Interviewer: The target is a glutamine amidotransferase domain-containing protein from Mesangiospermae.

Target sequence: MKVVVADSADEATRRSSRRYALLLAAQDSEYVLKAYGGYFNVFVSAFGGGECKEEEAWDMFRAVDGELPAAEALAGYDGFVISGSPHDAYADELWILRLCLLVRDLVAARKRVLGICFGHQVICRALGGRVGKARTGGWDIGIREVTMAPTLPPCGFLHGLPPYAKITECHQDEVWEAPEGADVLAWSDKTGVEMFCVGDRVLGIQGHPEYTGDILLSLIDRLASSDSITMSFAEAVKRQLEATGPDREFWLKLCKSFLKTEEA

Starting nanobody, numbered sequentially: QVQLQESGGGLVQPGGSLRLSCTASESIFKNSPIGWYRQISGKERELVARIKRVGNTADYSDSVKGRFTITRDNTKNTVYLQMNSLKRGDTAVYYCNAKVGLRTRVEDIWGQGTQVTVSS

This is the structural model for those sequences.
Amino acid sequence: MKVVVADSADEATRRSSRRYALLLAAQDSEYVLKAYGGYFNVFVSAFGGGECKEEEAWDMFRAVDGELPAAEALAGYDGFVISGSPHDAYADELWILRLCLLVRDLVAARKRVLGICFGHQVICRALGGRVGKARTGGWDIGIREVTMAPTLPPCGFLHGLPPYAKITECHQDEVWEAPEGADVLAWSDKTGVEMFCVGDRVLGIQGHPEYTGDILLSLIDRLASSDSITMSFAEAVKRQLEATGPDREFWLKLCKSFLKTEEA
Amino acid sequence: QVQLQESGGGLVQPGGSLRLSCTASESIFKNSPIGWYRQISGKERELVARIKRVGNTADYSDSVKGRFTITRDNTKNTVYLQMNSLKRGDTAVYYCNAKVGLRTRVEDIWGQGTQVTVSS
């Protein structure tokens, strides 16, 4: 999806086209393809647009297939988003290792990098942190309340954070320790590091701001069908979802604020 | 230095009441949610109740809802667990816990535990 740019010469000159890359770390599910046309559309719908009147473009790279932007193209992007994945961020698969190397290059170039779920973990790994299987064991699936850190680094996108927020979760792995120089921004009873940043240009979120309830339900059904979770666990999570939902508007606003802050 | 100190355990008859206290260091009390866990002999620790850092919203395990109440006293840096209508199945060591965000990691801080015995 592309955002239409205002036609004023002064506005166009001052605001210049913004460009973002989605590094898709998973294959599109059958449900998401049918319902949304793929995860690219889900991410652009969640994080694209907003109050901006200038042209905004999003490109997709299928990182899971080894497709990454060329080094020469990086300068043309204002920000990068790394999606979730069923793969282990700590695995030594070539495409994951190359993605980690790209993250290091993006951070060295001071690009904005947002990692979601697997992407949160890949950013952590790439920058020297520690990632592994969740220490509490098992899956974190459903709506999880996270506790925000009482003291936050002085970053504009962190202004006015509430002390708590609910987020959609679907993962088995976690960040054990964020990289040197990072700040842990949130945690939960089930998952230690739920959110961290490194300065004002790197943000990792363990949960899924981009998910709607139907996407999570389709994942729960798939996990139950493959015996990755028990049917009784799946039913318990579905009952939870009937009673509560995530603070989705808050999380989308946070991610948009992070990606679209005007600092150069 | 002691970061979490439990007290108030003891022997009580079924149907009785006890009040547990957890006094936290100032930094933990102000910055972290505080919860009570229990370990029934031969089992893993399980959440009993947790109270948020801001507001008085609390979560309870199903086994204690309606019987136990968690509260906090900000002037004493103390969290209380009021346990009413005690049952033999509530016999356990009760631990105070806080999850503390350090700059790059999150740690669990545990108290030493206090024994609650419900016996007729």
């Amino acid at each position: 999806m592309k955002v239409v740019v205002a036609d004023s010469a002064d506005e166009a000159t001052r605001r210049s086209s913004r460009r973002y890359a989605l590094l898709l770390a998973a294959q599109d599910s059958e449900y998401v393809l049918k319902a949304y046309g793929g995860y690219f559309n889900v991410f652009v719908s969640a994080f694209g647009g907003g109050e901006c009147k200038e042209e905004e473009a999003w490109d997709m790279f299928r990182a899971v297939d080894g497709e990454l932007p060329a080094a020469e193209a990086l300068a043309g992007y204002d920000g990068f988003v790394i999606s979730g994945s069923p793969h282990d961020a700590y695995a030594d698969e070539l495409w994951i290792l190359r993605l980690c190397l790209l993250v290091r290059d993006l951070v060295a170039a001071r690009k904005r990098v947002l990692g979601i779920c697997f992407g949160h973990q890949v950013i952590c790994r790439a920058l020297g942190g520690r990632v592994g299987k969740a220490r509490t064991g098992g899956w974190d699936i459903g709506i999880r309340e996270v506790t925000m850190a009482p003291t936050l680094p002085p970053c504009g996108f962190l202004h006015g954070l509430p002390p708590y927020a609910k987020i959609t979760e679907c993962h088995q792995d976690e960040v054990w320790e964020a990289p040197e120089g990072a700040d842990v921004l949130a945690w939960s009873d089930k998952t230690g590091v739920e959110m961290f940043c490194v300065g004002d240009r790197v943000l990792g979120i363990q949960g899924h701001p981009e998910y709607t309830g139907d996407i999570l339900l389709s994942l729960i059904d798939r996990l139950a069908s493959s015996d990755s979770i028990t049917m009784s666990f799946a039913e318990a999570v579905k009952r939870q979802l009937e009673a509560t939902g995530p603070d989705r508007e808050f999380w989308l606003k946070l991610c948009k604020s992070f990606l679209k802050t005007e600092e150069a | 230095q002691v970061q979490l100190q439990e007290s108030g355990g003891g022997l009580v008859q079924p149907g009785g009441s006890l009040r547990l206290s957890c006094t936290a260091s100032e930094s933990i009390f102000k910055n972290s949610p505080i919860g009570w866990y229990r370990q029934i002999s031969g089992k893993e620790r399980e959440l009993v109740a947790r109270i948020k850092r801001v507001g008085n919203t609390a979560d309870y395990s199903d086994s204690v809802k309606g019987r136990f109440t968690i509260t906090r006293d900000n002037t004493k840096n103390t969290v209380y667990l009021q346990m009413n209508s005690l049952k033999r199945g509530d016999t356990a060591v009760y631990y105070c816990n806080a999850k503390v965000g350090l700059r790059t990691r999150v740690e669990d801080i545990w108290g030493q535990g206090t024994q609650v015995t419900v016996s007729s």

Designer: Every structure and binding effect discussed here is computed rather than measured.

Interviewer: The first trial is G101->N in the binder's CDR3, where glycine only grazes target W187. What happens?

Designer: Predicted binding is stronger, and the edit enters the working design. N101 rests against target W187 and hydrogen-bonds to the backbone of target V184, probably filling space that glycine leaves empty. Binder K99 also reaches W187, while contacts with target M148 and V193 disappear.

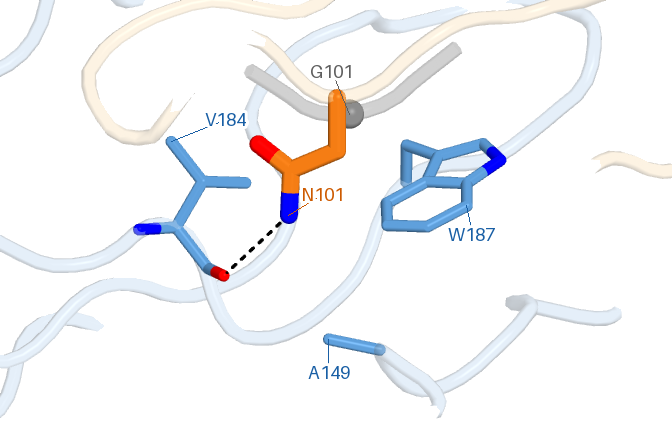
G101->N near target V184 and W187, with the old side chain gray, the new one orange and target residues blue. Throughout, dashed lines are the polar contacts of just the one model drawn; the description keeps to bonds found in a majority of the models.

Interviewer: What about N101->A, replacing that contact with target V184 and W187?

Designer: Predicted affinity decreases, so N101 stays. Alanine still touches W187 but loses the hydrogen bond to V184, which suggests that a small packing contact alone is insufficient.

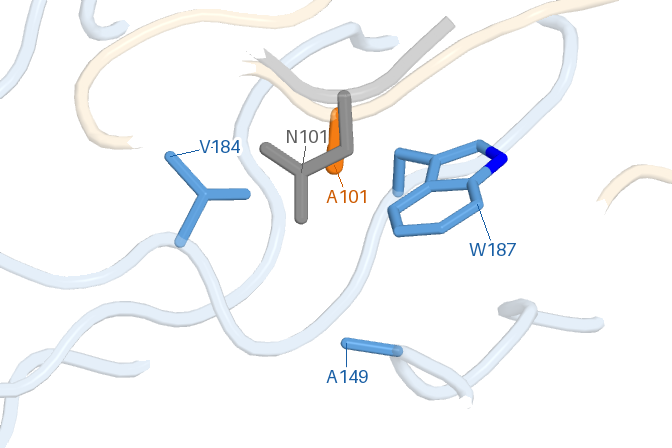
N101->A beside target A149, V184 and W187.

Interviewer: Next come V54->L in CDR2 and R103->L in CDR3. V54 touches target P163 and hydrogen-bonds through its backbone to Y164. R103 has a salt bridge with target D183 and a backbone pairing with V184.

Designer: The pair is computed to be highly unfavorable and is dropped. No reliable bound arrangement emerges. Leucine cannot form the salt bridge, and it may fit poorly at 54, but neither edit can be blamed individually.

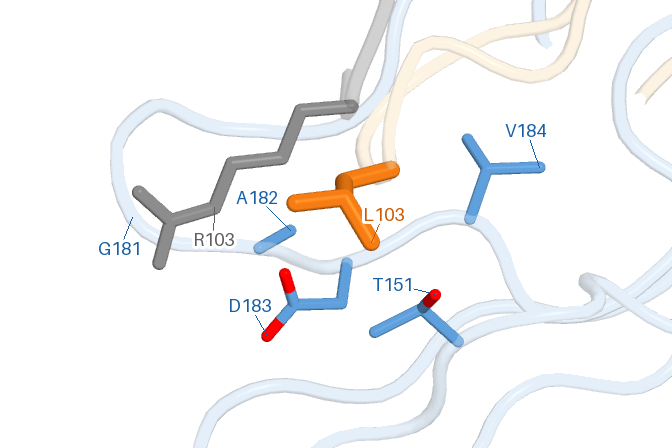
R103->L laid onto the earlier design's pose, near target A182, D183 and V184.

Interviewer: In CDR3, K99 lies against target W187, S188 and D189. How does K99->R fare?

Designer: Predicted binding is essentially unchanged, and lysine stays. Arginine keeps the W187 contact and hydrogen-bonds to the S188 and D189 backbones, while binder E107 gains a salt bridge with target R135. These bonds may only repay the cost of displacing water.

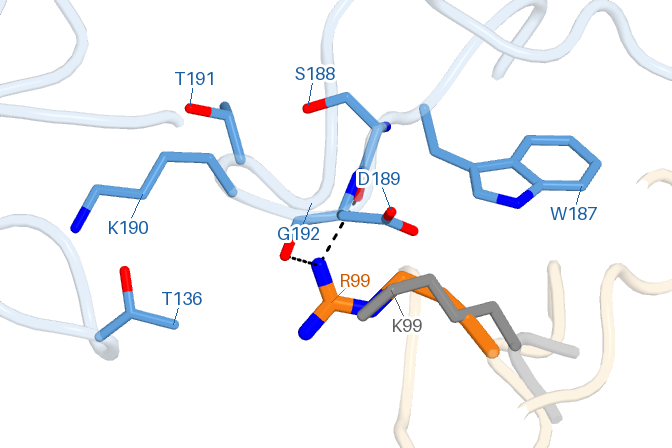
K99->R beside target W187, S188 and D189.

Interviewer: Suppose K99->R comes with T104->N. In CDR3, T104 hydrogen-bonds to target E177 and sits against A178, pairing with its backbone.

Designer: Predicted binding is weaker, so neither is kept. R99 makes much the same bonds, and N104 retains threonine's contacts while adding a hydrogen bond to the A178 backbone. Since K99->R alone is neutral, T104->N is the likely liability, at least in this combination, though the contacts don't show why.

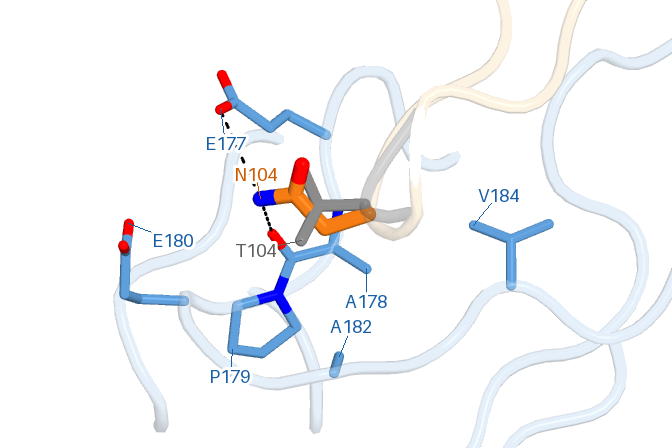
T104->N near target E177 and A178.

Interviewer: And T104->R alone, at that same contact with target E177 and A178?

Designer: Predicted affinity holds about level, and threonine remains. Arginine preserves the backbone pairing, forms salt bridges with target E177 and E180, and hydrogen-bonds to the A178 and P179 backbones. Its charge suits this acidic patch, but immobilizing a long side chain may offset the benefit.

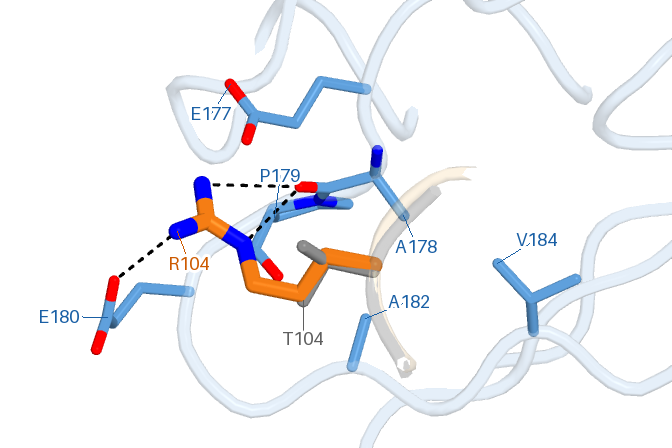
T104->R alongside target E177, A178, P179 and E180.

Interviewer: V106 in CDR3 nestles against target W187 and G192. What does V106->N do?

Designer: Predicted affinity decreases sharply, with no dependable placement of the binder, so valine stays. Its compact shape, branched close to the backbone, probably fits beside the tryptophan in a way asparagine cannot match.

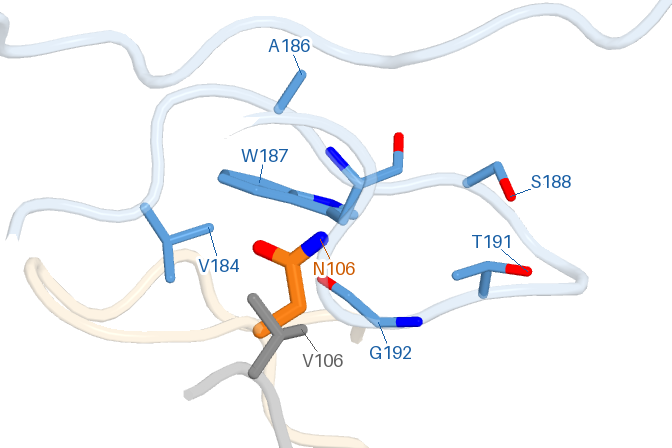
V106->N overlaid on the earlier design's pose, near target W187 and G192.

Interviewer: Another trial combines R50->Y and N101->V. In CDR2, R50 forms a salt bridge with target D189, while N101 contacts target V184 and W187.

Designer: Together they make predicted binding far weaker, and both are discarded. The complex is too uncertain to assign contacts. Tyrosine lacks arginine's charge and valine's side chain cannot hydrogen-bond, so either loss could contribute.

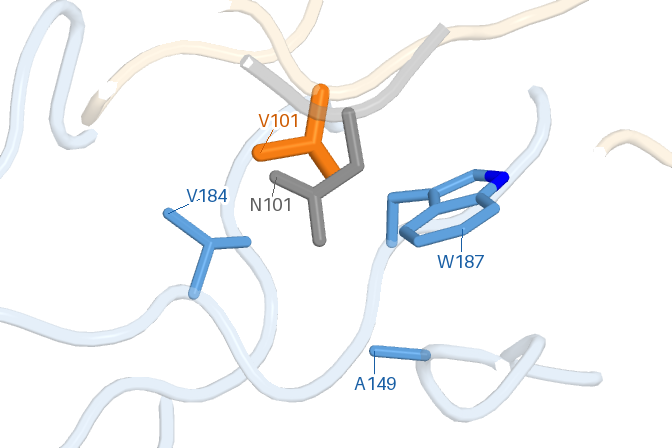
N101->V with target A149, V184 and W187.

Interviewer: What about K52->R with D59->N, both in CDR2? K52 touches target Y164 and forms a salt bridge with E145, and binder D59 sits near that same glutamate.

Designer: Predicted affinity increases, and both join the working design. R52 keeps lysine's contacts, while N59 hydrogen-bonds to target E145. Replacing repulsion between two acids with a hydrogen bond is a plausible explanation, although the edits' contributions aren't separated.

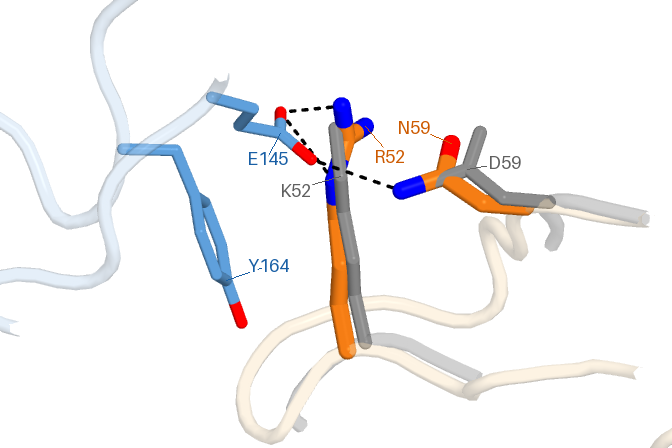
K52->R and D59->N beside target E145 and Y164.

Interviewer: Back at N101, which lies against target V184 and W187, how does N101->Y turn out?

Designer: It is computed to be unfavorable, so asparagine remains. Tyrosine still hydrogen-bonds to the V184 backbone and reaches target A149 and P150, but leaves W187. Elsewhere, binder Y37 and E44 gain hydrogen bonds and K99 loses target S188. The bulky ring may shift the binder, whereas asparagine can engage V184 and W187 together.

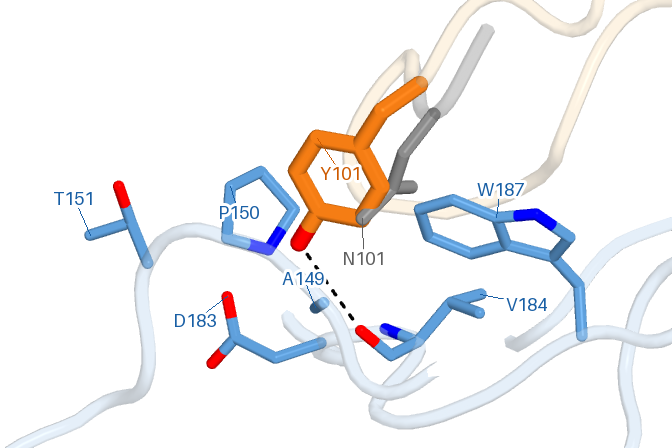
N101->Y among target A149, P150, V184 and W187.

Interviewer: In CDR1, P33 rests on target T147 and W187. What follows from P33->D?

Designer: This edit is computed to be favorable and is carried forward. Aspartate instead touches target Y164 and hydrogen-bonds to it. A carboxylate is a good partner for a tyrosine hydroxyl, which may outweigh the packing that binder R50 and K99 lose around target S188 and D189.

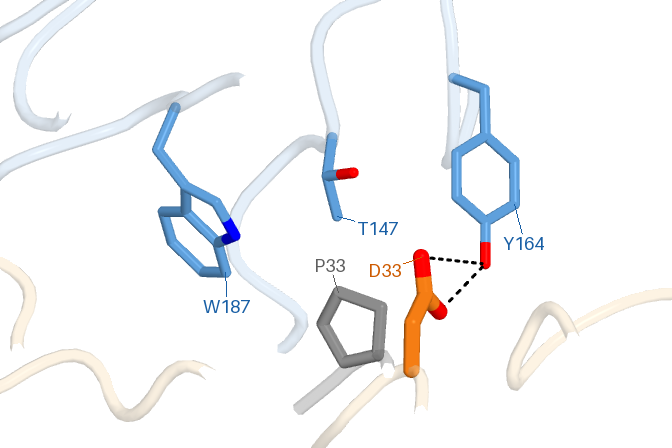
P33->D near target T147, Y164 and W187.

Interviewer: Then D33->V replaces that partner of target Y164. With what effect?

Designer: Predicted binding is weaker, and D33 stays. Valine contacts target P150 instead, while binder N31 loses it. Binder R50 switches its salt bridge from target D189 to E145, binder R52 loses its own, and binder Y37 picks up D189. Losing the Y164 bond may let this whole region rearrange.

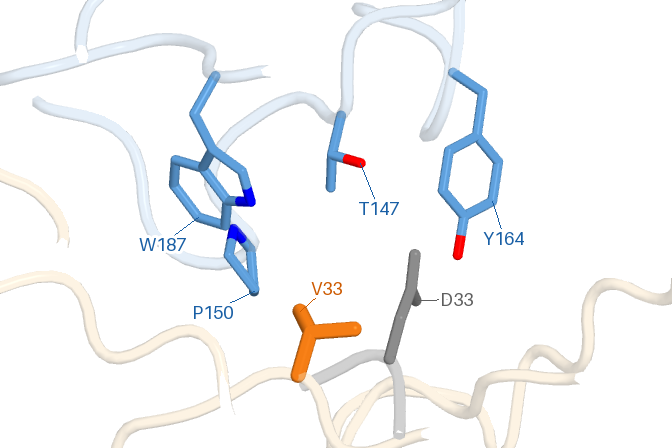
D33->V with target T147, P150 and Y164.

Interviewer: How about V106->T, where valine meets target W187 and G192?

Designer: There is little change in predicted affinity, so the working design keeps valine. Threonine preserves both contacts and adds a hydrogen bond to the G192 backbone. It is polar like asparagine but branched like valine, suggesting that shape matters most here.

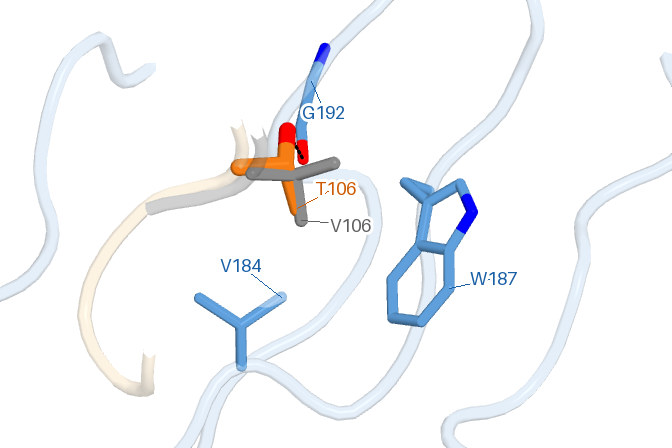
V106->T beside target V184, W187 and G192.

Interviewer: Binder R50 still has its salt bridge with target D189. What happens with R50->H?

Designer: Predicted binding stays about the same, and arginine is retained. Histidine makes no persistent contact with the target, so that salt bridge appears dispensable in this design.

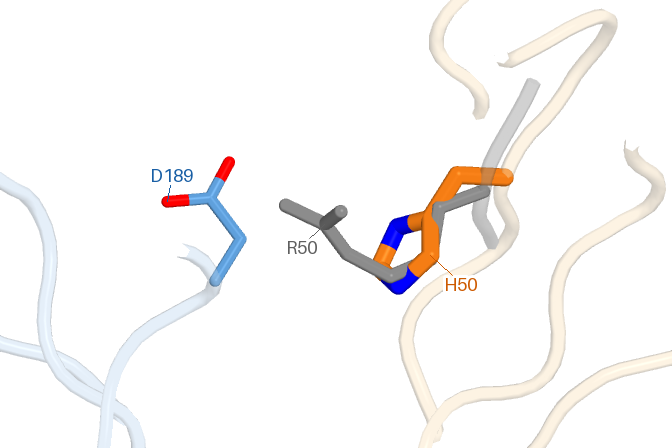
R50->H near target D189.

Interviewer: In CDR2, R53 hydrogen-bonds through its backbone to target Y164. What does R53->E give?

Designer: A large decrease in predicted affinity, so R53 stays. Glutamate finds no lasting partner, binder D33 loses target Y164, and binder N31 loses target P150. New bonds form to target E145, M148 and D189. The charge reversal may reposition the loops, since the old backbone contact alone doesn't explain such a loss.

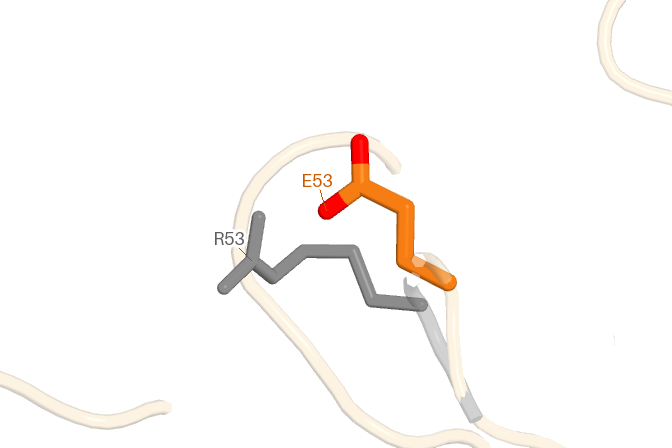
R53->E, with the old binder laid onto the new pose.

Interviewer: And R105->H in CDR3, where arginine lies against target E177 in a salt bridge?

Designer: The edit is computed to be roughly neutral and isn't adopted. Histidine only brushes target W176, E177, V184 and V193, implying that this salt bridge adds little overall.

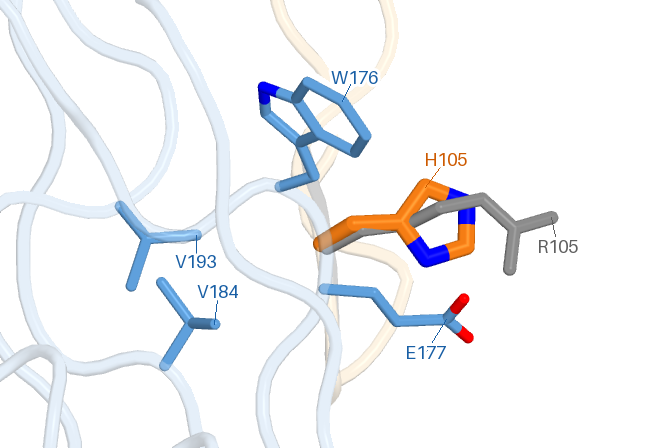
R105->H near target W176, E177, V184 and V193.

Interviewer: Which design comes out best overall?

Designer: The one carrying P33->D, K52->R, D59->N and G101->N. Its predicted binding is far stronger than the starting nanobody's, and its interface is modelled with confidence.

Final sequence: QVQLQESGGGLVQPGGSLRLSCTASESIFKNSDIGWYRQISGKERELVARIRRVGNTANYSDSVKGRFTITRDNTKNTVYLQMNSLKRGDTAVYYCNAKVNLRTRVEDIWGQGTQVTVSS

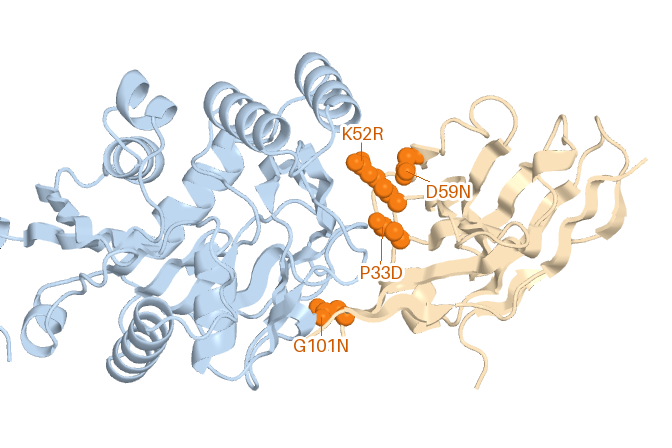
The whole final complex, with the target pale blue, the binder pale orange and side chains that differ from the start as orange spheres.

Interviewer: What does this target want from a binder?

Designer: In CDR3, the predictions favor compact side chains around target W187: asparagine at 101, which also bonds to the target V184 backbone, and valine or threonine at 106. Binder R103 and T104 add backbone pairing with target V184 and A178. Around target Y164 and E145, the predictions favor aspartate at 33, arginine retained at 53, and arginine at 52 together with neutral asparagine at 59.

They tolerate histidine at binder positions 50 or 105 and arginine at 99 or 104, so extra salt bridges don't guarantee a gain. They disfavor valine at 33, glutamate at 53, alanine or tyrosine at 101, and asparagine at 106. They also argue against V54->L with R103->L, R50->Y with N101->V, and K99->R with T104->N.